# Nanobody mutations against an X8 domain-containing protein from Gossypium

Target sequence: MKPGQPLPKPVQPMPSPPADNAKKFCVPKPEATDAQLQNNLDYACGQGIDCRPIQAGGVCVEPATVRSRAAFAMNSYFKSKLGVDSACDFGGTGQLTTVDPSYGNCRYV

Starting nanobody, numbered sequentially like the target: QVQLVESGGGLVQAGGSLRLSCAASGRTFSIYVMGWFRQAPGKERESVAAIIWSNGNAHYADSVKGRFTISRDNSKNTVYLQMNSLKPEDTAVYYCAAVTLTRGGSDPDGLYWGQGTQVTVSS

In silico complex, binder last:
């Protein structure tokens, strides 16, 4: 590099895989209401993710609350967008966590 | 671990077409979703397209709708991106990504990336 020449702005190198994206989950905020969560559930399941685990006979159907079903659906949607943070916004009702929300045979991606 | 290998990038004139491929390989995994990101110099990486493995449902960034098509071959664990009507603003490194499910008690690995393939669209 010649003296006095401005450094070229580096072309960003190939991005490292985000080390923690595989361990992020999208779950409802504590303050999200059941009405908001029902809307999130309906939206996510309407976007072509697999919601059979929260339907009758599914391994995620219990507990039978809108919050539990919405958590599963929101996370599945988040991962269907390859884990980009904005996919967990859900109108301000979603939050990212590194705590795996899986339980029993109900495994979150 | 899962490895993703991209191919199909190159130099093409505006209005042209390219087809990218990405094969996933490894021990004991299932694919939940595969897709493509791209990153142009000096810009943030952006989502391009993704396909849900179980049912083939696809999603696209608005900037590529109608021009790009994502598809999959289940038997080869391979995802494709058909890129038509290419524009200079499509110039970027394209990265394959996969969200996988672990089986047999392995640590969960949610997201894997390929090394990238350059697509250059000349005006």
């Amino acid at each position: 590099m010649k003296p006095g020449q401005p450094l070229p702005k580096p072309v960003q190198p190939m991005p490292s895989p985000p080390a923690d994206n595989a361990k992020k989950f999208c779950v409802p905020k504590p303050e999200a209401t059941d009405a908001q969560l029902q809307n999130n559930l309906d939206y996510a399941c309407g976007q072509g993710i697999d919601c059979r685990p929260i339907q009758a006979g599914g391994v995620c159907v219990e507990p039978a609350t809108v919050r539990s079903r919405a958590a599963f659906a929101m996370n599945s949607y988040f991962k269907s967008k390859l884990g980009v943070d904005s996919a967990c916004d859900f109108g301000g009702t979603g939050q990212l966590t590194t705590v795996d929300p899986s339980y029993g045979n109900c495994r979150y991606v | 671990q899962v490895q993703l290998v991209e191919s199909g990038g190159g130099l093409v004139q505006a209005g042209g077409s390219l087809r990218l491929s990405c094969a996933a390989s490894g021990r004991t995994f299932s694919i939940y979703v595969m897709g493509w990101f791209r990153q142009a110099p000096g810009k943030e990486r952006e989502s391009v397209a993704a396909i849900i493995w179980s049912n083939g449902n696809a999603h696209y960034a608005d900037s590529v709708k109608g021009r790009f098509t994502i598809s999959r071959d289940n038997s080869k664990n391979t995802v494709y991106l058909q890129m038509n009507s290419l524009k200079p603003e499509d110039t970027a490194v394209y990265y394959c990504a996969a969200v996988t499910l672990t089986r047999g008690g392995s640590d969960p690995d949610g997201l894997y990336w390929g090394q990238g393939t350059q697509v250059t669209v000349s005006s």

All structures here are computed, so read every binding effect as a prediction rather than a measurement.

## Trial 1: p.Tyr32Lys/p.Gly35Ser

p.Tyr32Lys/p.Gly35Ser makes predicted binding much weaker. In the parent sequence, CDR1 Tyr32 hydrogen-bonds to the target's Ser76 backbone and rests against its Lys79 and Val109, while Gly35 grazes target Leu82. The variant has no reliable pose. Lysine beside Lys79 could be repelled, but either mutation may be responsible.

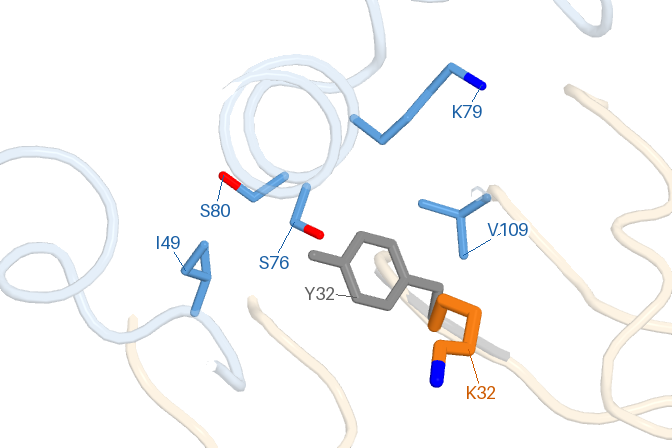
p.Tyr32Lys overlaid on the parent pose near target Ser76, Lys79 and Val109, with the old side chain gray, the new orange and target residues blue. Here and below, any dashes link polar atoms that lie close in one sampled model; the text follows the consensus of the predictions, so the two can differ.

## Trial 2: p.Ile52Arg

The affinity prediction for p.Ile52Arg is a steep decline from the parent sequence. CDR2 Ile52 lies against target Ile49 and Ser80, and with arginine the complex cannot be modeled confidently. A long, charged side chain probably suits this partly hydrophobic spot poorly.

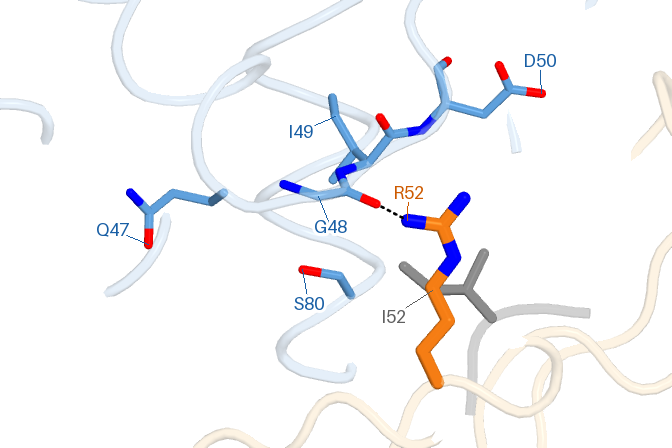
p.Ile52Arg near target Ile49 and Ser80.

## Trial 3: p.Tyr32Leu/p.Gly35Ile

The p.Tyr32Leu/p.Gly35Ile variant is predicted to bind far less tightly than the parent sequence, and no dependable pose emerges. Leucine cannot make tyrosine's side-chain hydrogen bond, and isoleucine adds bulk near target Leu82. Either could matter.

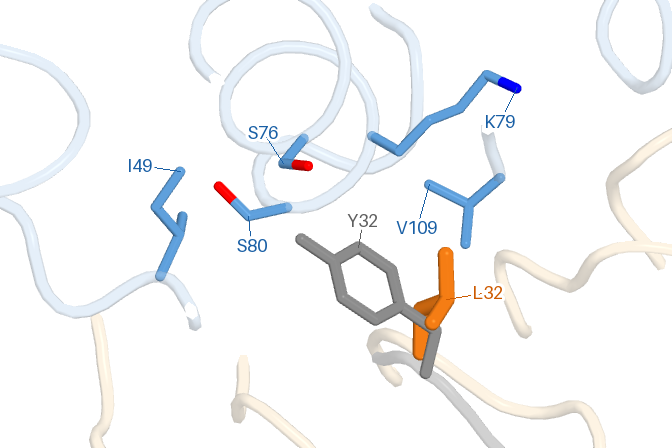
p.Tyr32Leu overlaid on the parent pose near target Ser76, Lys79 and Val109.

## Trial 4: p.Gly35Met

With p.Gly35Met, binding is expected to decrease sharply, and the binder's placement becomes uncertain. Gly35 only brushes target Leu82, yet there may be little room for a side chain. This also clouds trials 1 and 3, where changing position 35 might alone explain the losses.

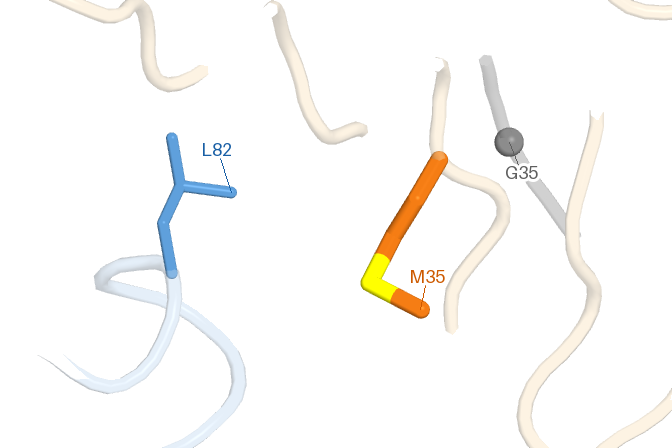
p.Gly35Met near target Leu82.

## Trial 5: p.Ile52Tyr/p.His59Trp

Following p.Ile52Tyr/p.His59Trp, predicted affinity drops a long way. In the parent's CDR2, Ile52 meets target Ile49 and Ser80, and His59 both contacts and hydrogen-bonds to target Lys81. The variant yields no trustworthy pose, perhaps because larger rings crowd this surface.

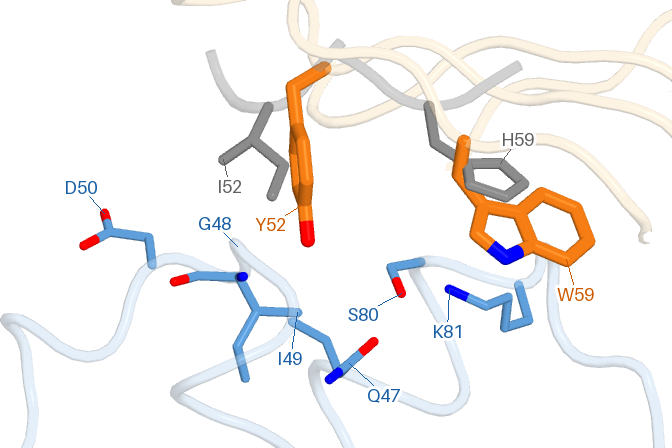
p.Ile52Tyr/p.His59Trp near target Ile49, Ser80 and Lys81.

## Trial 6: p.Val33Ala/p.Leu111Tyr

Against the parent sequence, p.Val33Ala/p.Leu111Tyr ranks lower for predicted binding. Shortening CDR1 Val33 keeps its contact with target Ser80 but gives up Leu82. In CDR3, position 111 trades target Asn21 for Ala22, Lys79 and Leu82. The binder shifts, and its Ala97 also leaves Leu82. Tyrosine's new contacts apparently do not make up for the thinner packing around this hydrophobic residue.

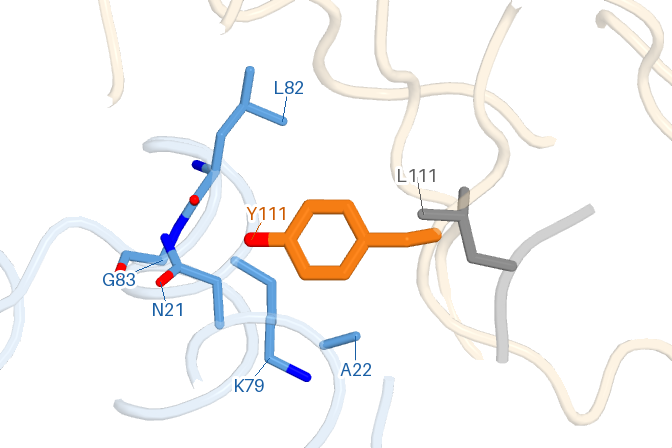
p.Leu111Tyr near target Asn21, Ala22, Lys79 and Leu82.

## Trial 7: p.Tyr32Ile/p.Asn55Tyr

p.Tyr32Ile/p.Asn55Tyr greatly weakens predicted binding. Both replaced residues hydrogen-bond to the target backbone, Tyr32 at Ser76 and CDR2 Asn55 at Gly48. Losing these anchors could explain why no convincing pose appears, though their separate contributions are unknown.

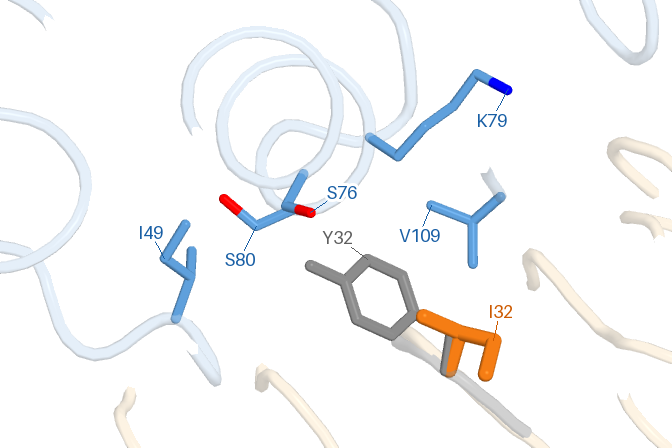
p.Tyr32Ile overlaid on the parent pose near target Ser76, Lys79 and Val109.

## Trial 8: p.Asn57Tyr/p.Leu101Trp

For p.Asn57Tyr/p.Leu101Trp, the affinity prediction is a large improvement. CDR2 Asn57 only skims target Gly48, whereas tyrosine lies against Gln47 and Gly48. CDR3 Leu101 hardly reaches target Val109, whereas tryptophan engages Arg107 and Val109. As the pose adjusts, binder Ile52 gains contact with Gly48, and His59 loses its hydrogen bond to target Lys81.

Broad rings plausibly fill space along these target loops, but neither can take sole credit. This variant becomes the parent sequence.

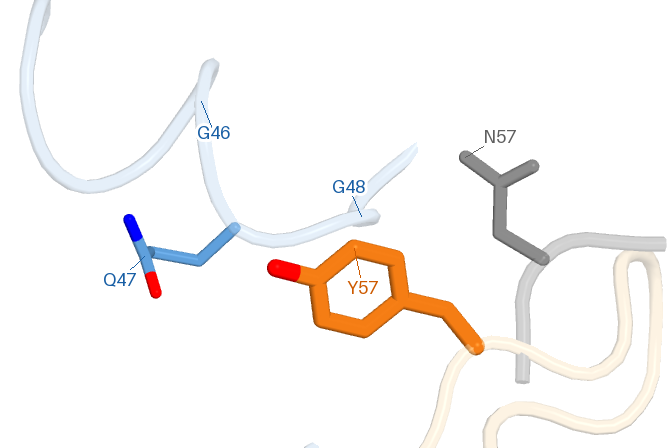
p.Asn57Tyr near target Gln47 and Gly48.

## Trial 9: p.Tyr32Val/p.Gly35Tyr

The p.Tyr32Val/p.Gly35Tyr variant is modeled as binding much less tightly than the new parent, with no credible pose. Valine removes a ring that now contacts target Lys79, Ser80 and Val109, along with the bond to Ser76. Tyrosine at 35 may also crowd the area near target Leu82.

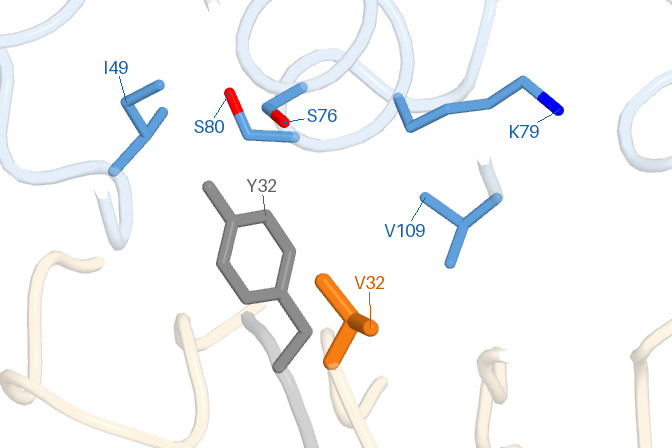
p.Tyr32Val near target Ser76, Lys79, Ser80 and Val109.

## Trial 10: p.Val33Phe/p.Leu111Pro

With p.Val33Phe/p.Leu111Pro, binding is expected to fall steeply. In the parent, Val33 sits against target Ser80 and Leu82, while Leu111 now only grazes Leu82. The variant cannot be placed reliably. Phenylalanine may be too large, or proline may distort CDR3.

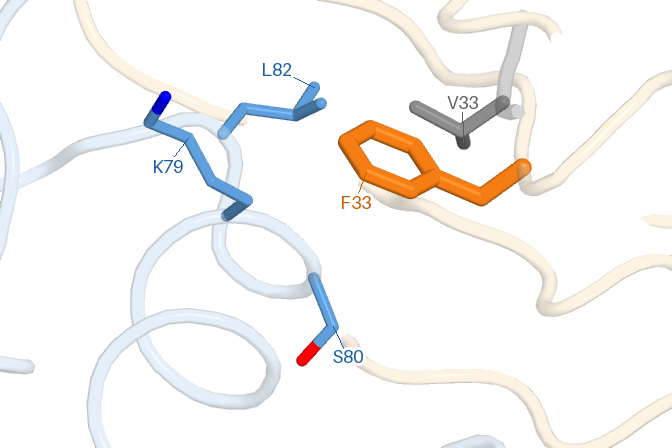
p.Val33Phe near target Ser80 and Leu82.

## Trial 11: p.Tyr57Leu/p.Ala98Leu

After p.Tyr57Leu/p.Ala98Leu, predicted affinity decreases greatly. Leucine at 57 scarcely reaches target Gln47 and Gly48, which tyrosine covers. CDR3 position 98 goes from brushing target Leu82 to having no consistent contact. The pose moves, bringing binder Ser47 against target Val84. The result fits a useful ring at 57, although Leu98 may also disturb CDR3.

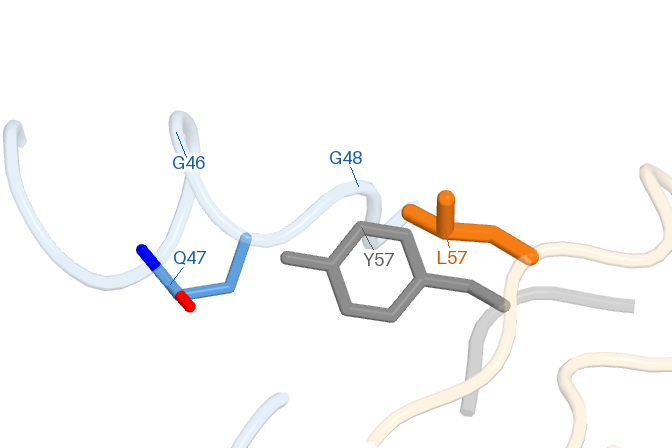
p.Tyr57Leu near target Gln47 and Gly48.

## Trial 12: p.Ile52Leu/p.His59Met

p.Ile52Leu/p.His59Met ranks below the parent sequence for predicted binding. Leu52 keeps isoleucine's contacts with target Gly48, Ile49 and Ser80. Met59 still meets target Lys81 but lacks histidine's contact with Gln47 and hydrogen bond to Ser80. Binder Ala50 also loses target Leu82. The missing polar bond is a plausible cause, though the mutations are not tested separately.

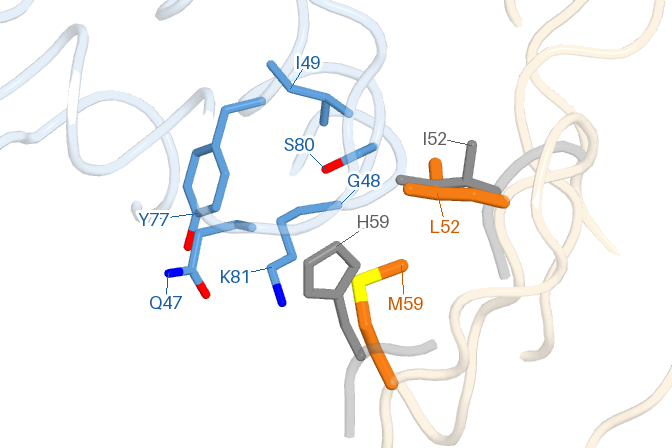
p.Ile52Leu/p.His59Met near target Gln47, Gly48, Ile49, Ser80 and Lys81.

## Trial 13: p.Val99Ile/p.Ser106Gly

p.Val99Ile/p.Ser106Gly makes predicted binding stronger. In CDR3, Ile99 meets the same target residues as valine, Lys79 and Leu82. Ser106 has no persistent contact, and glycine just skims target Arg107. These contacts explain little, though snugger packing or a more flexible loop could contribute. Both mutations are carried forward.

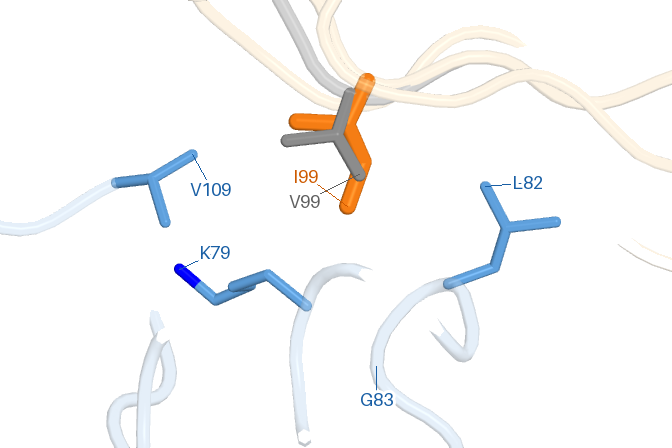
p.Val99Ile near target Lys79 and Leu82.

## Trial 14: p.Leu111Arg

The affinity prediction for p.Leu111Arg is an improvement over the parent sequence. Leu111 by now has no stable target contact. Arginine lies against target Asp20, forms a salt bridge with it and hydrogen-bonds to the Leu82 backbone. The pose shifts, and binder His59 settles against target Ser80. These gains appear to outweigh the nearby positive charge of target Lys24. Arg111 joins the parent sequence.

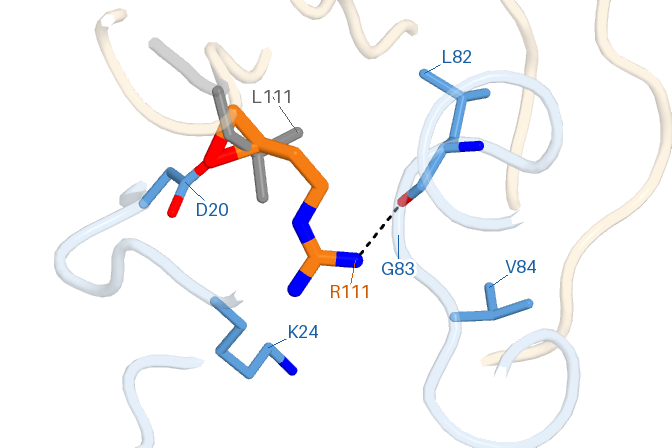
p.Leu111Arg near target Asp20, Lys24 and Leu82.

## Trial 15: p.Trp101Phe/p.Gly110Arg

The p.Trp101Phe/p.Gly110Arg variant is predicted to bind less tightly than the parent sequence. The smaller ring at 101 keeps target Val109 but loses Arg107. CDR3 Gly110 has no lasting contact, whereas arginine presses against target Lys23, bringing like charges together. Either change could cost affinity.

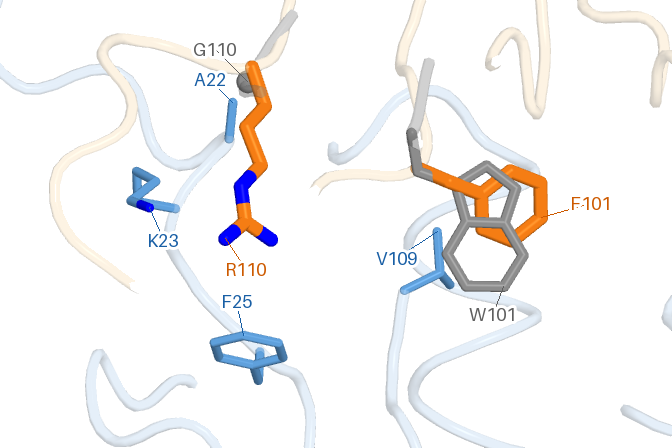
p.Trp101Phe/p.Gly110Arg near target Lys23 and Val109, with the parent binder overlaid on the new pose.

## Trial 16: p.Trp101Phe

With p.Trp101Phe alone, binding is expected to stay about level, and the parent keeps Trp101. Phenylalanine again holds target Val109 without Arg107. The pose shifts, and binder Arg111 packs less closely with target Asp20. The Arg107 contact thus seems dispensable, pointing to p.Gly110Arg as the likely liability in trial 15, through repulsion or lost glycine flexibility.

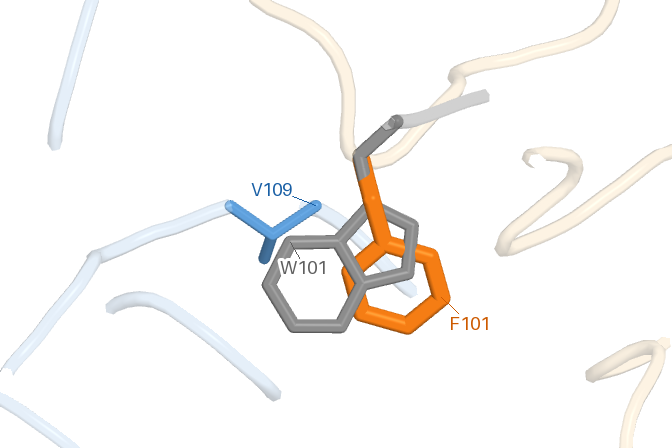
p.Trp101Phe near target Val109, with the parent binder overlaid on the new pose.

## Trial 17: p.Arg111Tyr

Following p.Arg111Tyr, predicted affinity decreases. The salt bridge to target Asp20 and the bond to the Leu82 backbone disappear, and in the shifted pose tyrosine only brushes target Leu82 and Gly83. This suggests the position rewards arginine's charge and hydrogen bonding more than bulk.

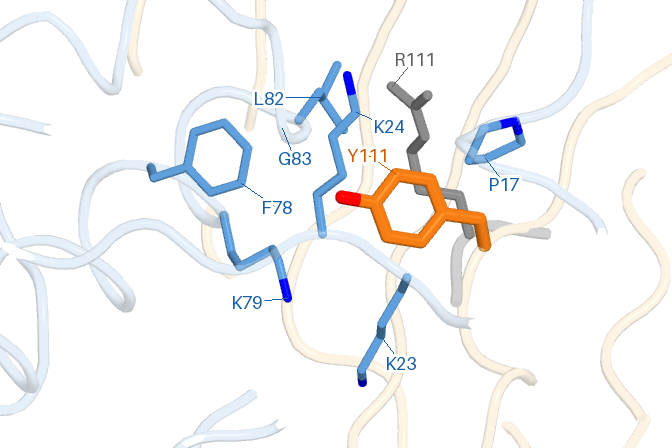
p.Arg111Tyr near target Leu82 and Gly83.

## The final design

The best design, from trial 14, carries p.Asn57Tyr/p.Val99Ile/p.Leu101Trp/p.Ser106Gly/p.Leu111Arg. It has a confidently modeled interface and is predicted to bind far better than the starting nanobody.

Final sequence: QVQLVESGGGLVQAGGSLRLSCAASGRTFSIYVMGWFRQAPGKERESVAAIIWSNGYAHYADSVKGRFTISRDNSKNTVYLQMNSLKPEDTAVYYCAAITWTRGGGDPDGRYWGQGTQVTVSS

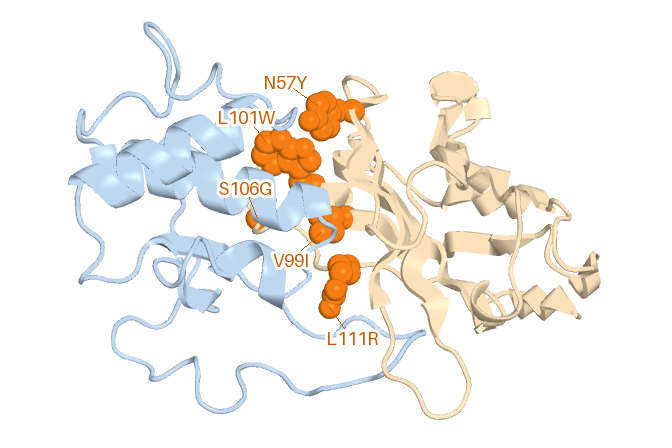
The final complex, with the target pale blue, the binder pale orange and side chains that differ from the start as orange spheres.

## What this target wants from a binder

The predictions favor hydrophobic packing around target Leu82, supplied by binder Val33, Phe37, Ala50, Ala97 and Ile99, with Ile52 against target Ile49 and Ser80. The favored designs keep hydrogen bonds from binder Tyr32, Asn55 and His59 to target Ser76, Gly48 and Ser80, respectively, although these binder residues are only ever changed alongside others.

At the edges, the models favor rings: tyrosine at binder position 57 against target Gln47 and Gly48, and tryptophan or phenylalanine at 101 against target Val109. At 111 they prefer arginine, which reaches target Asp20 and the Leu82 backbone, over leucine or tyrosine.

The clearest changes to avoid are methionine in place of binder Gly35 and arginine in place of Ile52. Less directly, the predictions disfavor other side chains at 35, large rings at 33 or 52, and positive charge at 110 beside target Lys23.